# Walking an antibody across an HTH araC/xylS-type domain

The target is an HTH araC/xylS-type domain-containing protein from Hyphomicrobiales.

Target sequence: MSLRSFTRHFKKKTGTTFTQRLLNHRLAAAQRLLETSSCSIEQVADLAGFGSTVSLRQHFTRAFSISPASYRRQFKSSPISEAA

Starting antibody, heavy and light variable domains, with residues numbered sequentially along each chain: VH: QVQLVQSGAEVKKPGSSVKVSCKASGGTYDYYSIGWVRQAPGQGLEWVGSVNVLFNFANYARKFQGRVTITADKSSNIAYMELTSLRFEDTAVYYCARKEVGGPGPDTDYELPEEYVWGQGTTVTVSS VL: QSALTQPPSASGSPGQSVTISCTGTYNDIGEDDYFSWYQQHAGKVPKLMIFEVSNKASGVPDRFSGSKSGNTASLTVSGLQAEDEADYYCSSFDLGVNEYVFGGGTKLTVL

A model of the two together, with the target as the first chain:
Amino acid sequence: MSLRSFTRHFKKKTGTTFTQRLLNHRLAAAQRLLETSSCSIEQVADLAGFGSTVSLRQHFTRAFSISPASYRRQFKSSPISEAA
Amino acid sequence: QVQLVQSGAEVKKPGSSVKVSCKASGGTYDYYSIGWVRQAPGQGLEWVGSVNVLFNFANYARKFQGRVTITADKSSNIAYMELTSLRFEDTAVYYCARKEVGGPGPDTDYELPEEYVWGQGTTVTVSS
Amino acid sequence: QSALTQPPSASGSPGQSVTISCTGTYNDIGEDDYFSWYQQHAGKVPKLMIFEVSNKASGVPDRFSGSKSGNTASLTVSGLQAEDEADYYCSSFDLGVNEYVFGGGTKLTVL
Repeated sequence: MSLRSFTRHFKKKTGTTFTQRLLNHRLAAAQRLLETSSCSIEQVADLAGFGSTVSLRQHFTRAFSISPASYRRQFKSSPISEAA
Repeated sequence: QVQLVQSGAEVKKPGSSVKVSCKASGGTYDYYSIGWVRQAPGQGLEWVGSVNVLFNFANYARKFQGRVTITADKSSNIAYMELTSLRFEDTAVYYCARKEVGGPGPDTDYELPEEYVWGQGTTVTVSS
Repeated sequence: QSALTQPPSASGSPGQSVTISCTGTYNDIGEDDYFSWYQQHAGKVPKLMIFEVSNKASGVPDRFSGSKSGNTASLTVSGLQAEDEADYYCSSFDLGVNEYVFGGGTKLTVL
């Protein structure tokens, strides 16, 4: 089974592609690291399973409409973050 | 094949609010970004904001911050854009779009075409 | 204001090539390959043509191509056809303010 054929079949069964689910898993890991740690953006990319900071920034920004650095800055200045 | 169907046209007075709905059929919002773009008569496209339901995060253009709320209801597959304190310049067609958040990355040897699925548009007219 | 600048119009005859430019007003727009191009026929919804500078969206004819140099993205339509007559918008992400921005649009006329 080719990767393209698997992707089409998986999307038909689950409502999204396997690649999209893998990406969302990595984005969730990045989100948690940005919220709960002081890791550099480079370390976040590595730990969340992205190949580079460029890859992290590109995919994170497309999903969240905000850069990873800006996300962390906004989260840490929010009332929820201060209460934690 | 997912389709996005938006609520009907609205005529509103200045200072009031409008809430436009966008229902997905044949698909879901759970794993995607839902964006809103508007187009005033005879004008270009303008980004209003977006929400990612999976990550529970929304971002808005600064022009609309404080007046716009974008949400999605997983159980009904309906996304919403609410705009308050309406002004005459808010008269526009409002489009919703579901963006598949994918594409080539350093970790993959293949490309997935990005797909936007657009609603038909909802005309909001602000008139006294 | 972070803006994308497009020429208001462009034209070409059938079979010719036309290039539409899109220039960011400063570096925050042009740095990370967020440029996209949308086609909109009169009375229709926009359609994504090109994303991430040069990647064709699904179903887009090969005669459409995208590129960039510095802060300027370009959409090239080769082998121009009558059906290519439409408004074309570029879009990018402004990293400075975390917003998607659109150019003002270019009306492409096929002569």

Both the structures and the outcomes below were computed, so every change in binding is a prediction and none was measured.

## Trial 1: heavy-chain Thr108→Glu / light-chain Leu95→Tyr

Thr108 sat in the third heavy-chain CDR loop (CDR-H3) and made no steady contact with the target. Leu95, in the light chain's CDR-L3, only grazed target Ser67. Introducing Thr108→Glu / Leu95→Tyr was predicted to raise binding to the target, so both edits were carried forward.

In the new model, light-chain Tyr95 lay against target Arg57, Thr61 and Ser67, while heavy-chain Glu108 made only slight contact with target Thr19. The broad aromatic ring probably offered more contact surface than leucine did, but the edits arrived together and their shares cannot be separated.

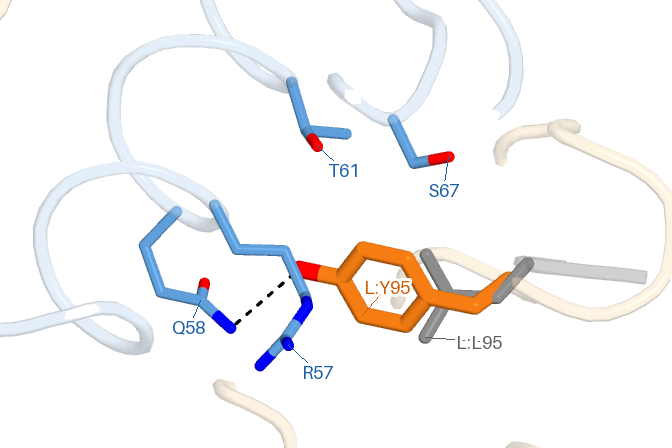
Light-chain Leu95→Tyr near target Arg57, Gln58, Thr61 and Ser67, with the old side chain in gray, the new one in orange and the target's residues in blue. Here and below, any dashes link polar atoms that lie close in one sampled model; the text counts only contacts that most of the models share.

## Trial 2: light-chain Tyr100→Gln

Tyr100, also in CDR-L3, rested against target Ser65. Judged against the best design so far, the Tyr100→Gln variant's predicted hold on the target was looser, and Tyr100 was kept.

Gln100 had no steady contact with the target. A salt bridge between heavy-chain Glu115 and target Lys11 also disappeared from the model. Glutamine is polar and lacks an aromatic ring, so it was probably a poor replacement for tyrosine's contact surface here.

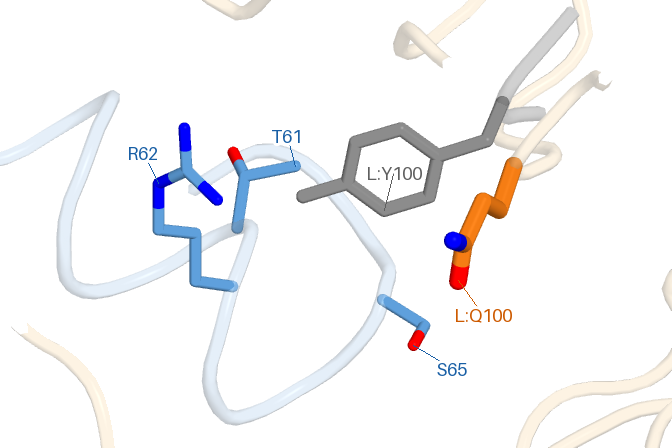
Light-chain Tyr100→Gln near target Thr61, Arg62 and Ser65.

## Trial 3: light-chain Asn98→Arg

Asn98 was another CDR-L3 residue, and a busy one. It touched target Ile66, and its side chain hydrogen-bonded to the backbone of target Ser67 and to target Ser70. In our computational screen, Asn98→Arg was predicted to weaken binding by a large margin, and Asn98 stayed.

The model did not settle on a trustworthy placement for the variant, so no new contacts can be read from it. A likely reason is size: arginine is much larger than asparagine and may not fit where the small amide did.

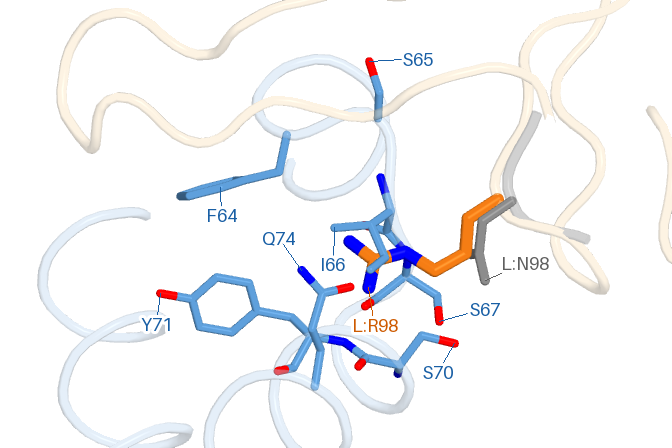
Light-chain Asn98→Arg, laid onto the earlier design's pose, near target Phe64, Ser65, Ile66, Ser67, Ser70, Tyr71 and Gln74.

## Trial 4: heavy-chain Glu108→Tyr / light-chain Phe93→His

Glu108, gained in the first trial, lightly touched target Thr19 from CDR-H3. Phe93, in CDR-L3, lay against target Thr61 and Ser65. All told, the Glu108→Tyr / Phe93→His variant was predicted to bind the target much more weakly, so neither edit was kept.

Again the modelled placement was too uncertain to interpret. Histidine is more polar than phenylalanine, and tyrosine removes glutamate's negative charge. Either change could have contributed, and this trial cannot say which one mattered.

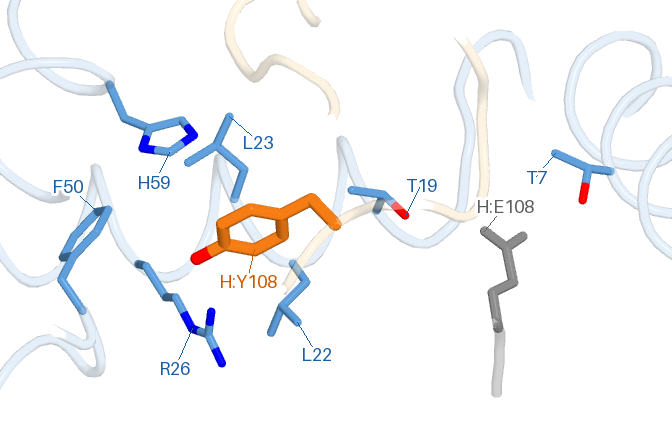
Heavy-chain Glu108→Tyr, laid onto the earlier design's pose, near target Thr7, Thr19, Leu22, Leu23, Arg26, Phe50 and His59.

## Trial 5: heavy-chain Phe55→Tyr / heavy-chain Glu100→Asp

Phe55, in CDR-H2, sat against target Leu27, Ala28, Gln31 and Phe64, a mostly apolar patch. Glu100, in CDR-H3, formed a salt bridge with target Lys11. Predicted binding after Phe55→Tyr / Glu100→Asp was far worse than that of the best design so far, which therefore stood.

Tyr55 kept its neighbors and added a hydrogen bond to the backbone of target Asn24. Asp100 lost the Lys11 salt bridge, though its own backbone hydrogen-bonded to target Arg62. The whole pose shifted, and heavy-chain Trp47 lost its contact with target Ser65. Tyrosine's added polar group may have suited the apolar patch poorly, but the paired edit leaves that unproven.

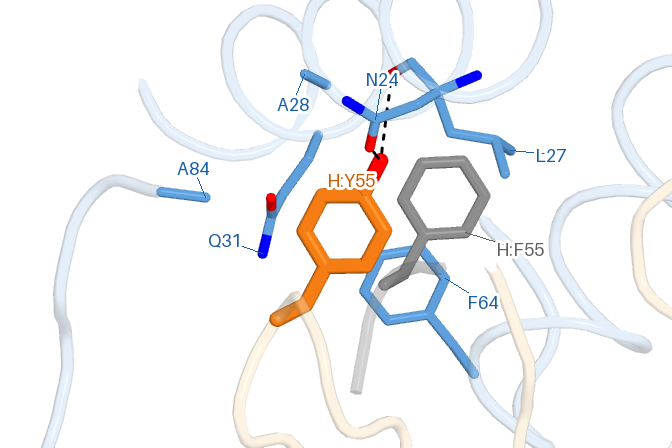
Heavy-chain Phe55→Tyr near target Asn24, Leu27, Ala28, Gln31, Phe64 and Ala84.

## Trial 6: heavy-chain Glu100→Gln

This edit returned to Glu100 and its salt bridge with target Lys11, this time alone. Introducing Glu100→Gln was predicted to leave binding to the target about intact. With no gain to justify a change, Glu100 remained.

Gln100, which is uncharged, lost the salt bridge and only brushed target Gln20. Heavy-chain Ser50 also lost a hydrogen bond to target Ser65, while heavy-chain Val101 gained contact with target Ala63. The likely inference is that the charge pairing with Lys11 contributed little overall.

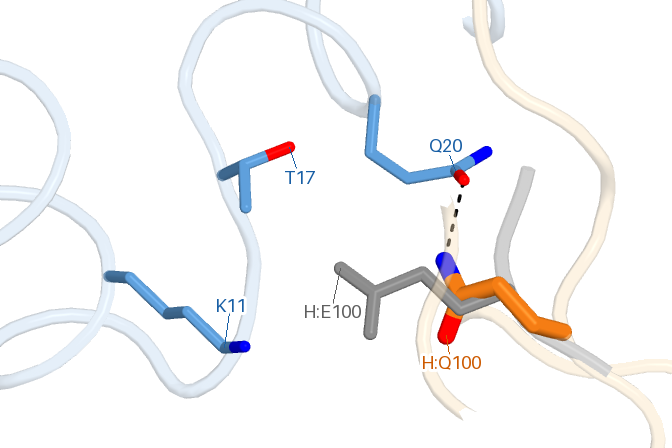
Heavy-chain Glu100→Gln near target Lys11, Thr17 and Gln20.

## Trial 7: light-chain Asn98→His

Asn98 came up again, with its contact to target Ile66 and its hydrogen bonds to the Ser67 backbone and to Ser70. Judged against the best design so far, the Asn98→His variant's predicted hold on the target was far looser, and asparagine was retained.

As with arginine, the model gave no dependable placement. Histidine can also form hydrogen bonds, so polarity alone was evidently not enough in the predictions. Both replacements were bulkier than asparagine, which makes limited room a reasonable explanation.

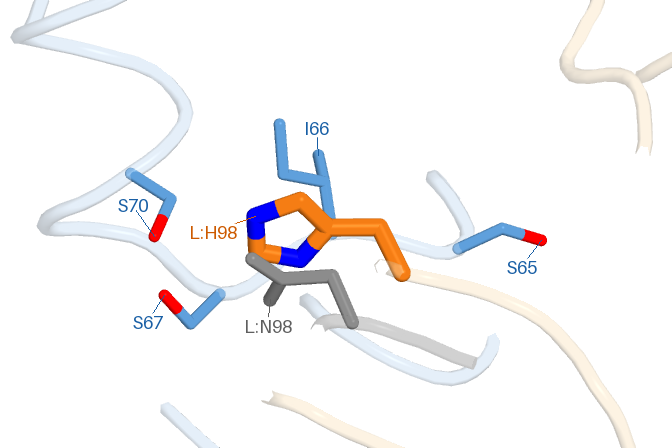
Light-chain Asn98→His near target Ser65, Ile66, Ser67 and Ser70.

## Trial 8: heavy-chain Glu114→Asp / light-chain Tyr95→Leu

Glu114, in CDR-H3, formed a salt bridge with target Arg62. Tyr95, carried forward from the first trial, covered target Arg57, Thr61 and Ser67. In our computational screen, Glu114→Asp / Tyr95→Leu was predicted to weaken binding, and both original residues stayed.

Asp114 preserved the salt bridge with Arg62, whereas Leu95 made only slight contact with Arg57 and Ser67. The lost aromatic surface is a plausible cause, although the pairing prevents a firm assignment.

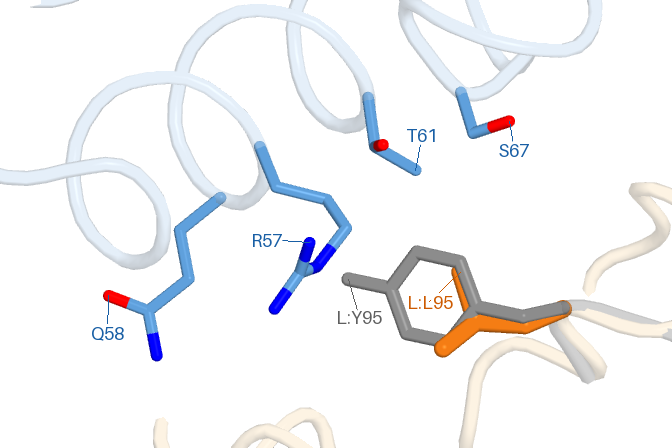
Light-chain Tyr95→Leu near target Arg57, Gln58, Thr61 and Ser67.

## Trial 9: heavy-chain Ser33→Val

Ser33, in CDR-H1, made glancing contact with target Arg62 and Ala63. All told, the Ser33→Val variant was predicted to bind the target more strongly, and Val33 joined the best design so far.

Val33 sat firmly against target Ala63. The gain came even though heavy-chain Phe55 lost contact with target Gln31 and heavy-chain Glu115 lost its salt bridge with target Lys11. An apolar side chain probably suits the alanine better than serine's hydroxyl does.

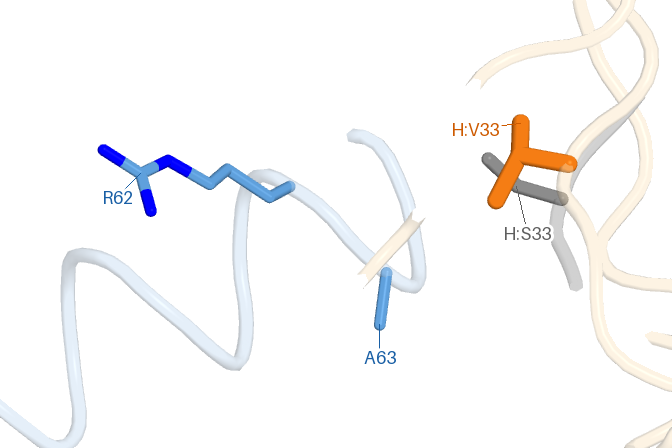
Heavy-chain Ser33→Val near target Arg62 and Ala63.

## Trial 10: heavy-chain Tyr110→Ala

Tyr110, in CDR-H3, had no steady contact with the target. Predicted binding after Tyr110→Ala was about on par with that of the best design so far, so the tyrosine was left in place.

Ala110 made no steady contact either, though heavy-chain Asn52 gained contact with target Phe64. Trimming a side chain that was not engaging the target would be expected to cost little.

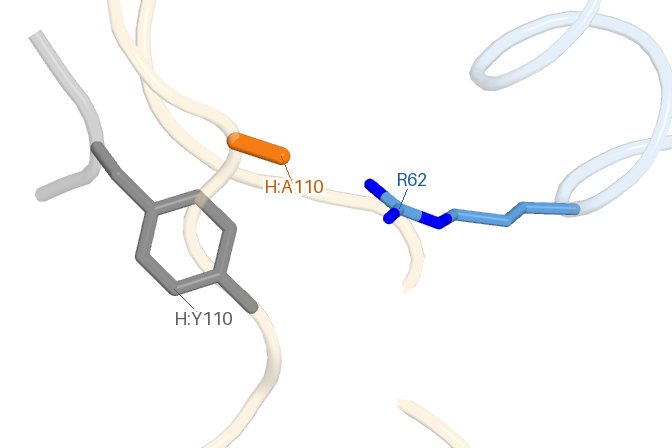
Heavy-chain Tyr110→Ala, with the old binder laid onto the new pose, near target Arg62.

## Trial 11: heavy-chain Val101→Phe / heavy-chain Pro106→Phe

Both residues belonged to CDR-H3. Val101 lightly touched target Gln20 and Leu23, and Pro106 lay against target Arg26. Introducing Val101→Phe / Pro106→Phe was predicted to leave binding to the target about intact, and neither edit was adopted.

The contacts nevertheless changed considerably. Phe101 met target Asn24, Leu27, Arg62 and Ala63, while Phe106 met target Thr19, Leu23 and His59. The contacts do not explain why this brought no predicted gain.

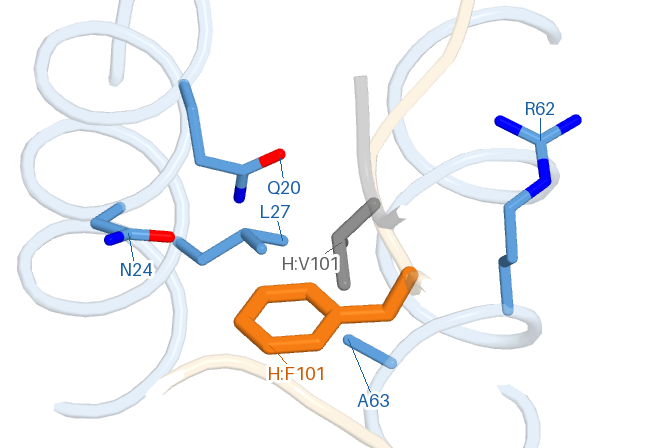
Heavy-chain Val101→Phe near target Gln20, Asn24, Leu27, Arg62 and Ala63.

## Trial 12: heavy-chain Glu100→Lys / light-chain Tyr34→Trp

Glu100 still formed its salt bridge with target Lys11. Tyr34, in CDR-L1, hydrogen-bonded to target Gln58 and lay against Gln58 and Arg62. Judged against the best design so far, the Glu100→Lys / Tyr34→Trp variant's predicted hold on the target was neither clearly firmer nor looser, so the earlier residues stayed.

Lys100 moved to target Gln20. Trp34 lost the hydrogen bond but touched Thr61 as well as Gln58 and Arg62. Tryptophan's large aromatic surface may have compensated for the lost polar contact, though the paired result cannot confirm it.

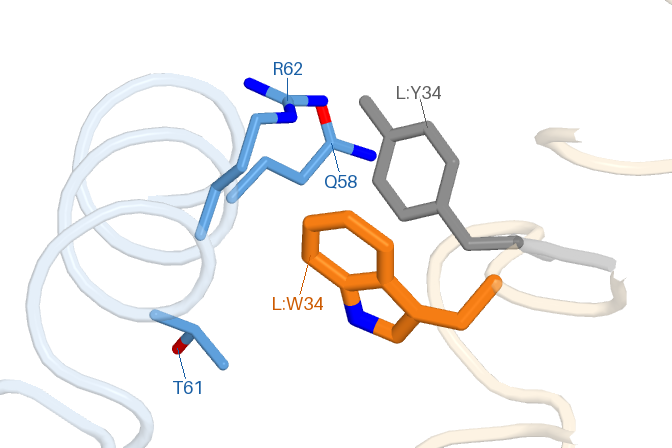
Light-chain Tyr34→Trp near target Gln58, Thr61 and Arg62.

## Trial 13: light-chain Glu31→Tyr / light-chain Tyr95→Thr

Glu31, in CDR-L1, just reached target Arg57. Tyr95 again covered target Arg57, Thr61 and Ser67. In our computational screen, Glu31→Tyr / Tyr95→Thr was predicted to weaken binding, and neither edit was kept.

Tyr31 made the same slight contact as glutamate had, but Thr95 made no steady contact at all. Light-chain Tyr34 also lost its contact with target Gln58. Threonine is small and has no ring, so lost surface at position 95 is a likely contributor, not an isolated cause.

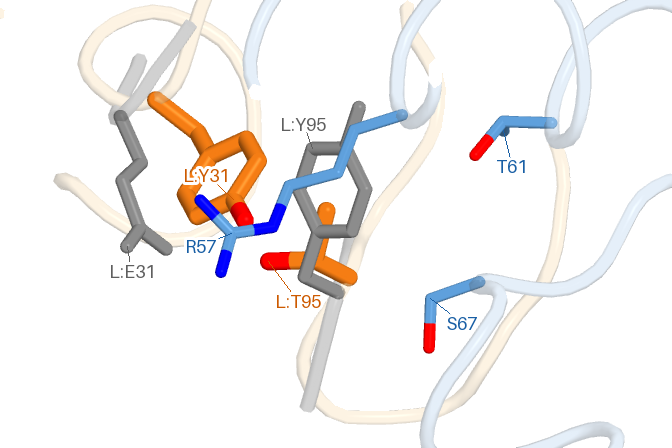
Light-chain Glu31→Tyr and Tyr95→Thr near target Arg57, Thr61 and Ser67.

## Trial 14: heavy-chain Tyr31→Asn / heavy-chain Val101→Ile

Tyr31, in CDR-H1, lay against target Gly15 and Thr16, and its backbone hydrogen-bonded to target Gln20. Val101, in CDR-H3, made light contact with target Gln20 and Leu23. All told, the Tyr31→Asn / Val101→Ile variant was predicted to bind the target more strongly, and both edits were carried forward.

Asn31 contacted and hydrogen-bonded to target Asn24, and Ile101 sat against target Ala63. Heavy-chain Tyr29 also gained a hydrogen bond to Asn24, while the Glu100 salt bridge with Lys11 was lost. Matching polar with polar and apolar with apolar may have helped, but the two contributions remain unseparated.

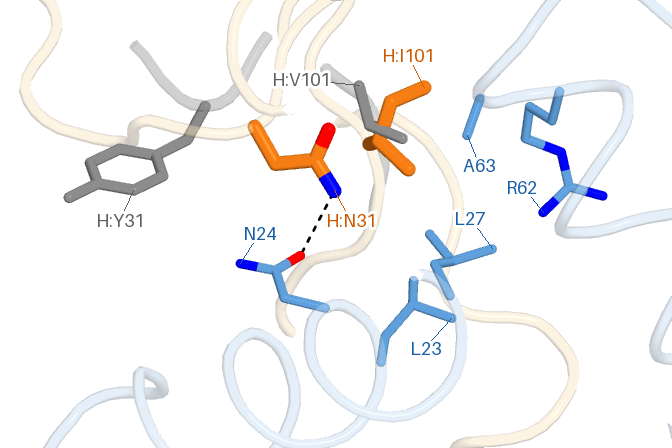
Heavy-chain Tyr31→Asn and Val101→Ile, with the old binder laid onto the new pose, near target Leu23, Asn24, Leu27, Arg62 and Ala63.

## Trial 15: heavy-chain Gly102→Leu / heavy-chain Gly103→Pro

These neighboring CDR-H3 glycines made only light contact with the target, Gly102 with Gln20 and Leu23, and Gly103 with Thr19 and Gln20. Predicted binding after Gly102→Leu / Gly103→Pro was about on par with that of the best design so far, and both glycines stayed.

Leu102 lay against target Gln20, and Pro103 against target Thr19, Gln20 and Leu23. The added contacts do not explain the lack of a predicted gain.

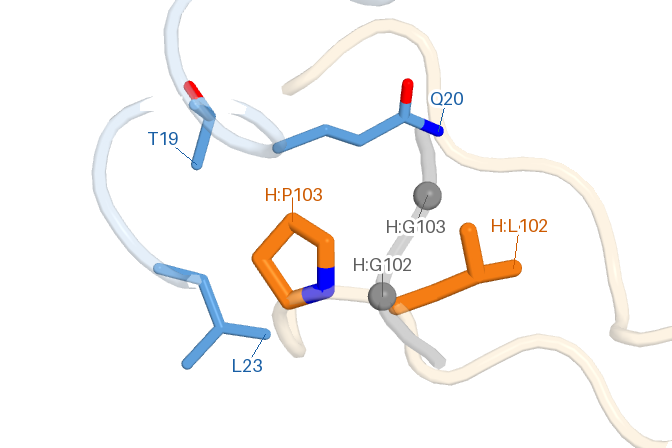
Heavy-chain Gly102→Leu and Gly103→Pro, with the old binder laid onto the new pose, near target Thr19, Gln20 and Leu23.

## The best design overall

The best design was the one reached with Tyr31→Asn / Val101→Ile. It also carried heavy-chain Ser33→Val and Thr108→Glu and light-chain Leu95→Tyr, and was predicted to bind far more strongly than the starting antibody.

Final antibody, heavy and light variable domains: VH: QVQLVQSGAEVKKPGSSVKVSCKASGGTYDNYVIGWVRQAPGQGLEWVGSVNVLFNFANYARKFQGRVTITADKSSNIAYMELTSLRFEDTAVYYCARKEIGGPGPDEDYELPEEYVWGQGTTVTVSS VL: QSALTQPPSASGSPGQSVTISCTGTYNDIGEDDYFSWYQQHAGKVPKLMIFEVSNKASGVPDRFSGSKSGNTASLTVSGLQAEDEADYYCSSFDYGVNEYVFGGGTKLTVL

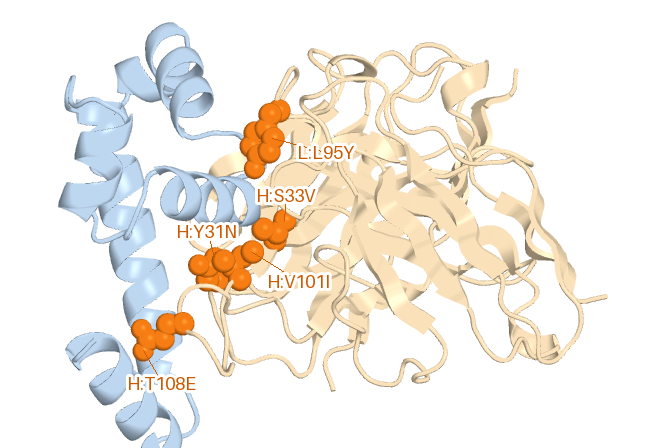
The whole final complex, with the target in pale blue, the binder in pale orange and the side chains that differ from the start as orange spheres.

## What this target wants from a binder

The predictions favored a light chain that fits closely around target residues 57 to 70. Asn98 was the clearest requirement: two larger replacements, each tried alone, were both predicted to be far worse. Tyr100 also earned its place against glutamine in a single-edit trial. Tyrosine at position 95 was favored over leucine and threonine, though always in paired trials. Phe93 is best left aromatic, with the same caution.

On the heavy chain, the predictions favored an apolar residue at position 33, facing target Ala63. Asn31 and Ile101 were favored as a pair, reaching target Asn24 and Ala63. Phe55 suits its largely apolar surroundings, and its change to tyrosine came with a large predicted loss, but in a paired trial.

Charge needs a more selective reading. The final model paired light-chain Asp32 with target Arg57, light-chain Glu52 with target Arg62 and heavy-chain Asp107 with target Arg4. Acidic residues there look sensible, although none of those three was tested. The salt bridge from heavy-chain Glu100 to target Lys11 seemed dispensable, since glutamine did about as well and the final model lacked it.

What to avoid, on these predictions, is bulk at light-chain position 98 and the loss of aromatic surface at light-chain position 100, and probably at 95. Nor should extra contact be mistaken for improvement: larger side chains in CDR-H3 touched more of the target without a predicted gain.